Engineer: The target is a tetratricopeptide repeat protein, or one domain of it: MSEFTAYAIDVASVNHEGVGTSIDGVLIDPNTLRPFINDEQAADRSMANGTPTDQVVIHMARGELALAGNLIAESRFEDPTNAHLRVLDTELTRLQGDFDRAINRLRKLVDEFSGTYYEPLMQHHLGMSFFAKGDYKAAVTRFRTALEQRQQMGSSQHLLNASAGCLRLAEERAQN

The starting binder is a nanobody: EVQLVESGGGLVQAGGSLRLSCVASGIDISNDMMAWYRQPPGNERDWVATIYKDRTKYADSVKGRFTVSRDNAKNTLYLQMNSLEPEDTATYYCWDWDETIWGQGTLVTVSS

This is the structural model for those sequences.
């Protein structure tokens, strides 16, 4: 089973084409933190072989937000307590452009999951919504918190790279 | 403005039945994913049941005894609770997953 953060940035490097993800064929735009497809054949293989959360992210990367929303709803119905799916739902809200609503939902999730295994996930995605809104100082705070929590928990290098990469992107934007 | 208001709780003897209502205002719940949760005294909130469109799902502890339903014309969510046990004693909350909002709760006490 893959660790959740379905399109958490896997930053072996940040380059001008985008920031890598854990899903072959999907990159993140460092200006908006939106997913996009950089290799359609790889994405097709990831869709065929991936988990429902991978499939959601691929739909999002293709701009198929209605399909992503349907799959999220079906998955949440089948697993009603799943914290990862609740976060993906807020990512859909962010991608639809409603940054304030995504932020409000994620603040509630941070409060609900405070002190638990899932808090760093919520903090990281809260940072992504602040970043998308252009509030880079708030994004820095959220990404730093997520990184520190992931370090203390001994999270995988993939998750550490994701938070560290997003933190660096946010810090660069906040200097302006 | 957006509110969920639960009602129908009360004291009931074991083996009895209650029907809880959750009336929504300021939001149309017809296509929302809605849930019932309960919080036993001194414990954390536990999931009870979910409804999405015409589909329902239940926690194992309530399957066969509880039924969640919705009346879209009244913008109301229901929980029919049959064969109640003392362990069902809790404050019951309705919750809208899409708007991430809770009702104020209604207390159900099941006496032995």
């Amino acid at each position: 089973m893959s660790e959740f953060t379905a399109y958490a940035i896997d930053v072996a490097s940040v380059n001008h084409e985008g920031v890598g993800t854990s899903i072959d064929g999907v990159l993140i735009d460092p200006n908006t933190l939106r997913p996009f497809i950089n290799d359609e054949q790889a994405a097709d293989r990831s869709m065929a072989n991936g988990t429902p959360t991978d499939q959601v992210v691929i739909h999002m990367a293709r701009g198929e937000l209605a399909l992503a929303g349907n799959l999220i709803a079906e998955s949440r119905f089948e697993d009603p307590t799943n914290a990862h799916l609740r976060v993906l739902d807020t990512e859909l809200t962010r991608l639809q452009g409603d940054f304030d609503r995504a932020i409000n939902r994620l603040r509630k999730l941070v409060d609900e999951f405070s002190g638990t295994y899932y808090e760093p996930l919520m903090q990281h995605h809260l940072g992504m919504s602040f970043f998308a809104k252009g509030d880079y100082k708030a994004a820095v705070t959220r990404f730093r918190t997520a990184l520190e929590q992931r370090q203390q928990m001994g999270s995988s290098q993939h998750l550490l790279n994701a938070s560290a990469g997003c933190l660096r992107l946010a810090e660069e934007r906040a200097q302006n | 403005e957006v509110q969920l208001v639960e009602s129908g709780g009360g004291l009931v003897q074991a083996g009895g039945s209650l029907r809880l209502s959750c009336v929504a205002s300021g939001i149309d719940i017809s296509n929302d994913m809605m849930a019932w949760y309960r919080q036993p005294p001194g414990n954390e909130r536990d999931w009870v049941a979910t409804i999405y469109k015409d589909r329902t799902k239940y926690a194992d502890s309530v399957k066969g005894r509880f039924t969640v339903s919705r009346d879209n014309a009244k913008n109301t969510l229901y929980l029919q609770m049959n064969s109640l046990e003392p362990e069902d004693t809790a404050t019951y909350y309705c919750w809208d997953w899409d708007e991430t909002i809770w009702g104020q709760g209604t207390l159900v006490t099941v006496s032995s």

How does it sit?

Analyst: Numbering each chain sequentially, the binder's Met33 in CDR1 and Thr50, Tyr52, Arg55 and Lys57 in CDR2 gather around the target's helical Phe77. Framework Trp47 meets the target's loop residue Pro80, while CDR3 reaches its Arg76, Arg86, Arg101 and Lys108. All structures and binding effects here are computed predictions, not experimental measurements.

Engineer: What happens with arginine in place of Tyr52, which rests against the target's Ala73 and Phe77?

Analyst: The mutant scores about level with the start, which remains the working design. Arginine touches the same residues, so its long stem probably substitutes for the ring. Elsewhere, Met33 gains the target's Pro80 and Trp97 loses its Arg76.

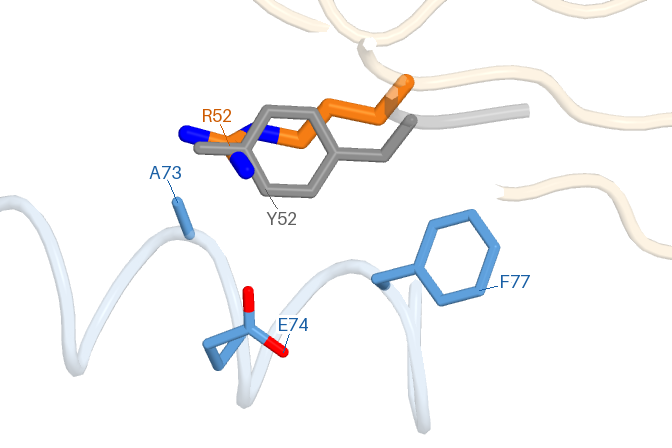
Arginine in place of Tyr52 near Ala73, Glu74 and Phe77, with the old side chain gray, the new one orange and target residues blue. Dashes in these pictures mark polar contacts in a single prediction; the text counts only contacts that most of the models share.

Engineer: Lys57 lies against the target's Phe77 and hydrogen bonds to the Glu78 backbone. What about methionine there?

Analyst: It ranks worse, and no reliable pose emerges. Methionine keeps a long nonpolar chain but cannot donate that hydrogen bond, which may explain the loss.

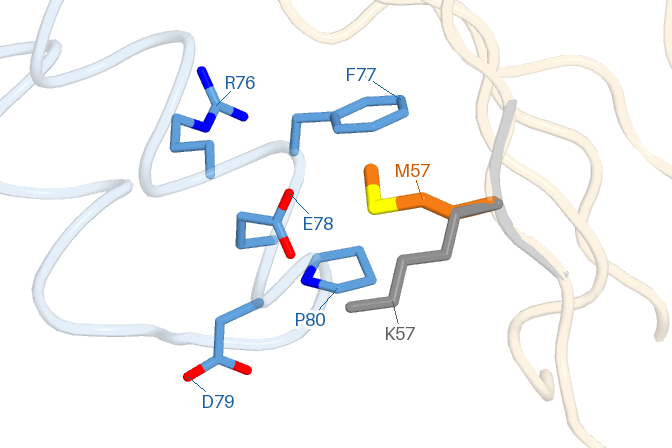
Methionine in place of Lys57, overlaid on the earlier pose near the target's Phe77 and Glu78.

Engineer: Take arginine in place of Tyr52 again, with asparagine in place of Glu99 and lysine in place of Thr100. Glu99 forms a salt bridge with the target's Arg101, and Thr100 touches its Lys108.

Analyst: Together they score below the working design, with the placement uncertain. Arg52 alone is neutral, so suspicion falls on CDR3, where removing an acid and adding a base probably suits the positive target surface poorly.

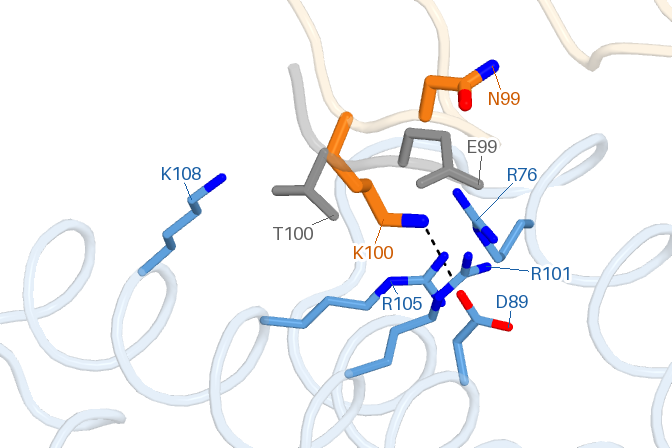
Asparagine in place of Glu99 and lysine in place of Thr100, near the target's Arg101, Arg105 and Lys108.

Engineer: Met33 contacts the target's Ala73, Arg76 and Phe77. How does valine do in its place?

Analyst: That swap is predicted to destabilize the complex, and it leaves the pose unresolved. Valine is hydrophobic too, but probably too short to span this patch.

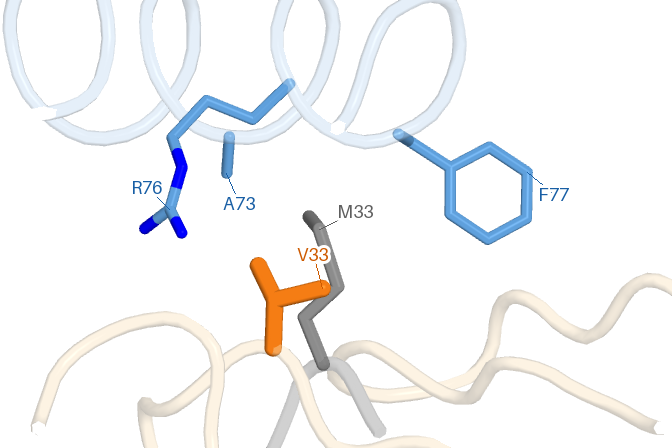
Valine in place of Met33, beside the target's Ala73, Arg76 and Phe77.

Engineer: And proline in place of Met33, facing the same patch?

Analyst: It is inferior by the score, again without a dependable pose. Proline likewise lacks reach, and it may also strain the backbone.

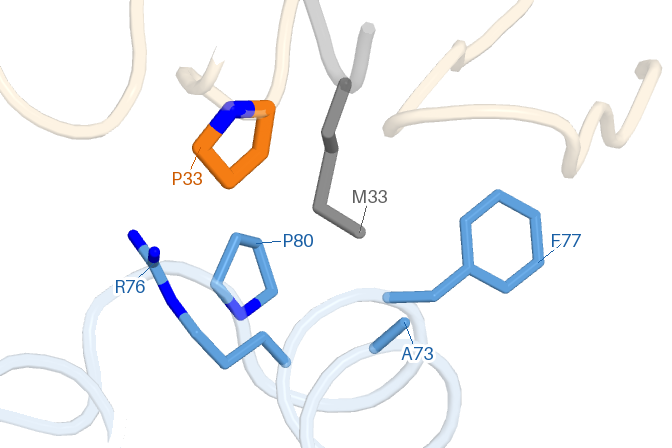
Proline in place of Met33, near the target's Ala73, Arg76, Phe77 and Pro80.

Engineer: What about glutamine in place of Tyr52, the ring against the target's Ala73 and Phe77?

Analyst: This mutant is predicted to bind much more tightly and becomes the working design. Gln52 keeps contact with Phe77 while hydrogen bonding to the target's Arg76 and the backbone of Ala73. Its amide can both donate and accept, and apparently reaches partners that tyrosine and arginine miss. Met33 also gains the target's Pro80, while Trp97 bonds to that proline's backbone and meets Asp89.

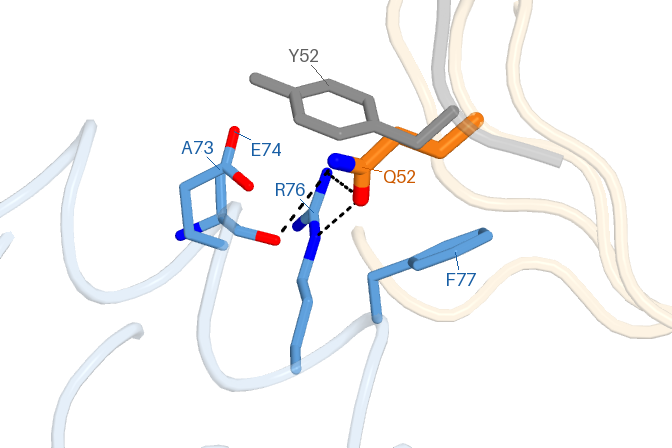
Glutamine in place of Tyr52, with the target's Ala73, Arg76 and Phe77.

Engineer: Thr50 touches the target's Phe77. Suppose phenylalanine takes its place?

Analyst: It scores above the working design, so Phe50 is carried forward alongside Gln52. The ring settles against the target's Pro80, although Trp97 gives up its nonpolar contact there. Aromatic faces pair well with proline rings, a plausible source of the gain.

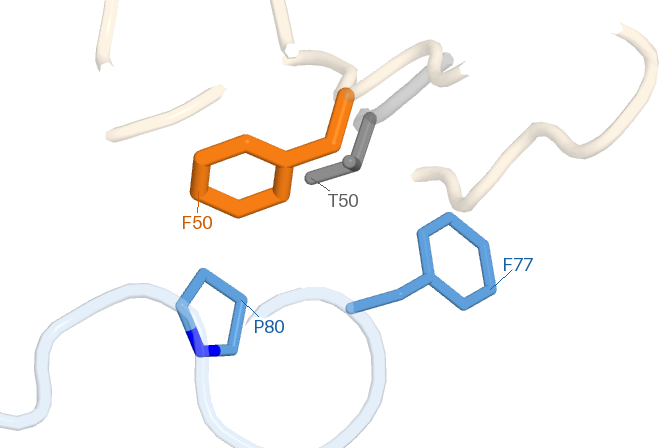
Phenylalanine in place of Thr50, near the target's Phe77 and Pro80.

Engineer: Now asparagine in place of Gln52, which touches the target's Ala73 and Phe77 and hydrogen bonds to Arg76 and the Ala73 backbone?

Analyst: The mutant ranks far worse and has no trustworthy pose. Asparagine carries the same amide on a chain one carbon shorter, so in this setting it probably cannot reach those partners.

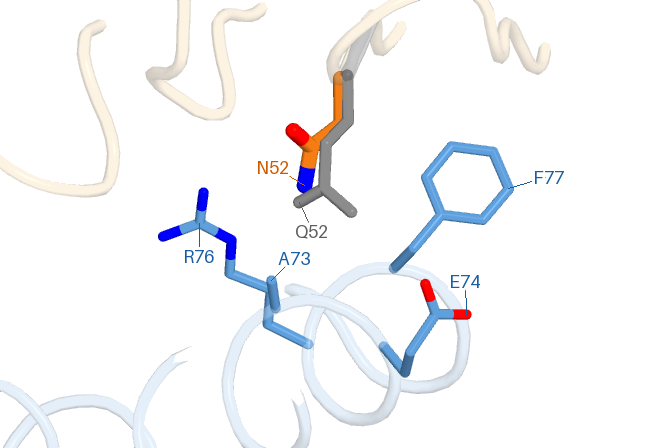
Asparagine in place of Gln52, overlaid on the earlier pose near the target's Ala73, Arg76 and Phe77.

Engineer: Consider glutamate in place of Asn31, with prolines in place of Arg55 and Thr100. On the target, Asn31 grazes Arg76, Arg55 pairs with Glu74 and leans on Phe77, and Thr100 meets Lys108 and Leu109.

Analyst: Predicted binding is much weaker, and the pose is in doubt. Proline cannot keep Arg55's salt bridge, and either proline could distort its loop, but the effects cannot be separated.

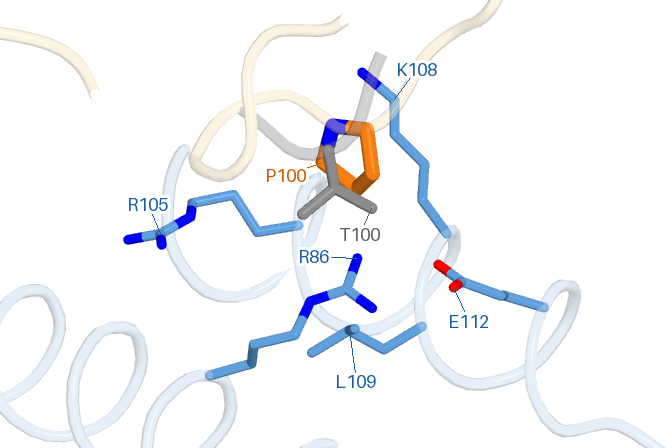
Proline in place of Thr100, overlaid on the earlier pose near the target's Lys108, Leu109 and Glu112.

Engineer: Asp28 in CDR1 has no consistent contact with the target. What does threonine do in its place?

Analyst: The score hardly moves, and the working design keeps Asp28. Threonine finds no lasting partner either, as might be expected away from the interface.

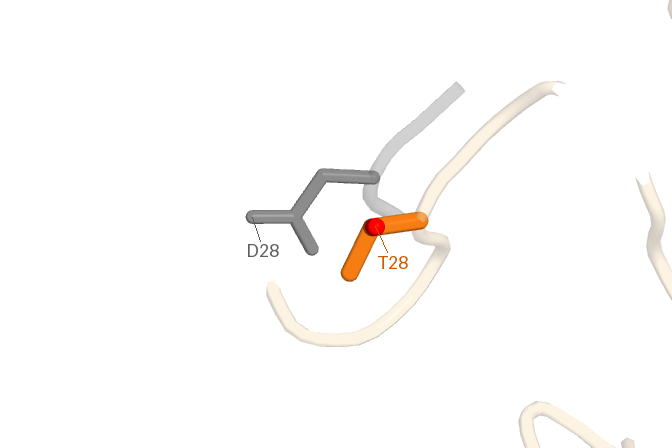
Threonine in place of Asp28, with no target residue close enough to show.

Engineer: How about phenylalanine in place of Trp97? That tryptophan contacts the target's Arg76, Leu85, Arg86 and Asp89 and hydrogen bonds to the Pro80 backbone.

Analyst: It falls far below the working design, with no convincing placement. Phenylalanine is smaller and lacks the indole NH, so it likely sacrifices both coverage and the hydrogen bond.

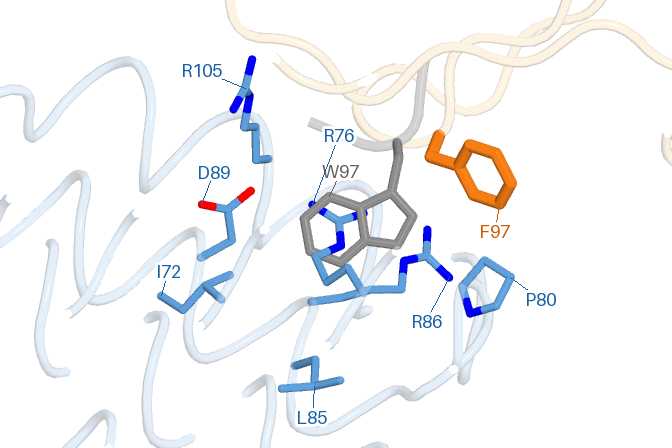
Phenylalanine in place of Trp97, among the target's Arg76, Pro80, Leu85, Arg86 and Asp89.

Engineer: And tryptophan in place of Asp32, which only brushes the target's Arg76?

Analyst: The swap is predicted to destabilize the complex greatly, and the pose becomes unreliable. So faint a contact does not explain that. Added bulk, or lost negative charge near the target's arginines, might.

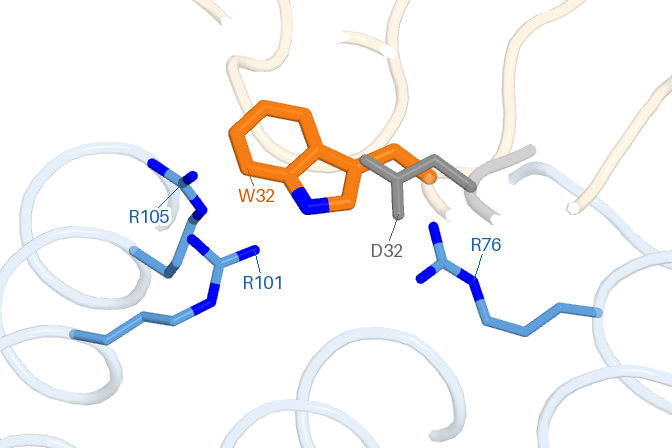
Tryptophan in place of Asp32, near the target's Arg76, Arg101 and Arg105.

Engineer: Lys57 now lies along the target's Phe77 and hydrogen bonds to its backbone. What about leucine there?

Analyst: By the score it is far inferior, and its position on the target is unclear. Like methionine, leucine has no amino group, which suggests that nonpolar contact alone is insufficient here.

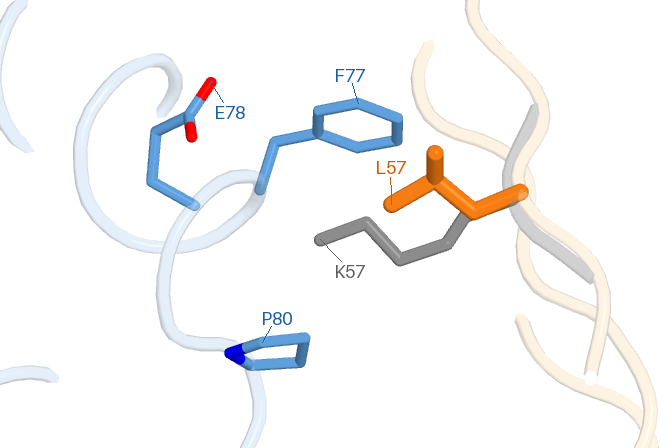
Leucine in place of Lys57, overlaid on the earlier pose near the target's Phe77, Glu78 and Pro80.

Engineer: Take threonine in place of Asn31, tyrosine in place of Asp32 and tryptophan in place of Phe50. Asn31 and Asp32 skim the target's Arg76, and Phe50 rests on its Pro80.

Analyst: This mutant ranks much worse, with no settled pose. Another aromatic at position 32 echoes the tryptophan result, and Trp50 could be too bulky, but no swap is isolated.

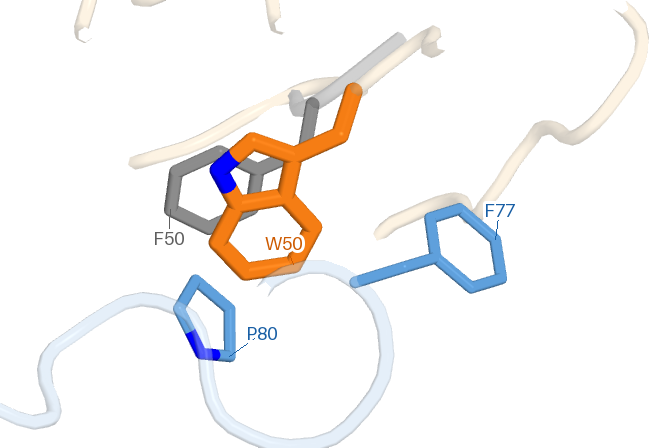
Tryptophan in place of Phe50, beside the target's Phe77 and Pro80.

Engineer: What about phenylalanine in place of Met33, asparagine in place of Gln52 and tryptophan in place of Thr56? On the target, Met33 touches Arg76, Phe77 and Pro80, Gln52 bonds to Ala73 and Arg76 beside Phe77, and Thr56 grazes Phe77.

Analyst: The combination is superior by the score and becomes the working design. Phe33 keeps methionine's partners, Asn52 touches Ala73 and Phe77 without glutamine's hydrogen bonds, and Trp56 makes only glancing contact with Phe77.

The pose shifts. The target's Arg101 gains a salt bridge from Asp32 and a hydrogen bond from the Asp28 backbone, and Phe50 reaches Phe77. Meanwhile Lys57 loses its backbone bond, and Trp95 and Trp97 leave the target's Arg86 and Arg76, respectively. Asn52 alone scores far lower, so the altered setting probably accommodates it, though no single swap can take the credit.

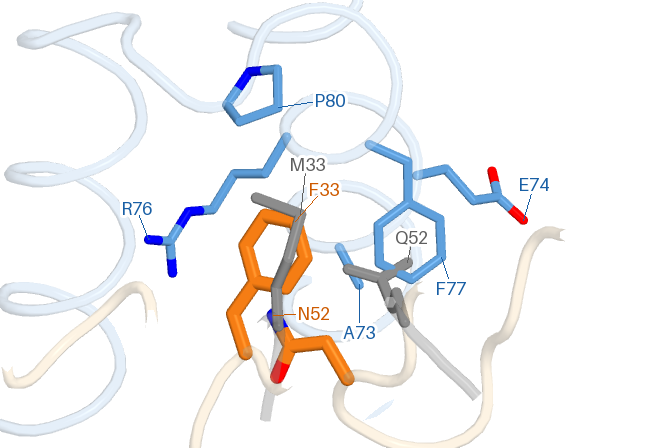
Phenylalanine in place of Met33 and asparagine in place of Gln52, near the target's Ala73, Arg76, Phe77 and Pro80.

Engineer: Consider leucine in place of Phe33, tyrosine in place of Phe50 and isoleucine in place of Asp98. Both rings contact the target's Phe77 and Pro80, and Phe33 also meets Arg76. Asp98 forms salt bridges with its Arg76 and Arg105, though close to the like-charged Asp89.

Analyst: The mutant is predicted to bind far more weakly, and no credible pose is found. Isoleucine cannot make those salt bridges, and the other swaps may disturb the aromatic cluster. Any of them could contribute.

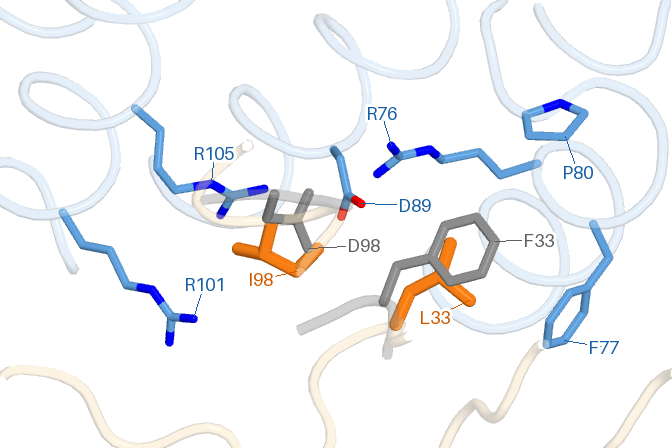
Leucine in place of Phe33 and isoleucine in place of Asp98, near the target's Arg76, Phe77, Pro80 and Arg105.

Engineer: Which design comes out best?

Analyst: The one carrying Phe33, Phe50, Asn52 and Trp56, which ranks far better than the start and has a confidently predicted interface: EVQLVESGGGLVQAGGSLRLSCVASGIDISNDFMAWYRQPPGNERDWVAFINKDRWKYADSVKGRFTVSRDNAKNTLYLQMNSLEPEDTATYYCWDWDETIWGQGTLVTVSS

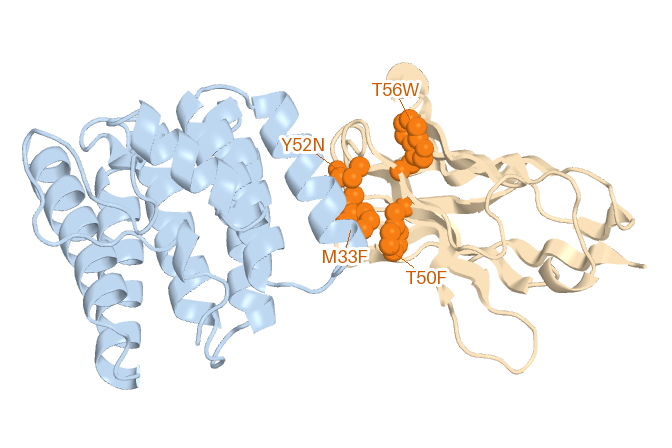
The whole final complex, with the target pale blue, the binder pale orange and side chains that differ from the start as orange spheres.

Engineer: So what does this target want from a binder?

Analyst: The predictions favor nonpolar cover for its Phe77 and Pro80, supplied by the binder's Phe33 and Phe50, with Trp97 at Pro80 and Thr81. Position 52 suits an amide beside the target's Ala73: glutamine in the earlier pose, asparagine only with the accompanying swaps.

Around that core, they favor complementary charges. The binder's Lys53, Arg55 and Lys57 pair with the target's Asp89, Glu74 and Glu78, respectively. Its Asp32 meets Arg101, Asp98 meets Arg76 and Arg105, and Glu99 meets Lys108.

On the binder, they argue against short side chains at 33, nonpolar replacements for Lys57, aromatics at 32 and shrinking Trp97. Loop prolines and the loss of CDR3 acids also look unfavorable, though that evidence comes mostly from combined swaps.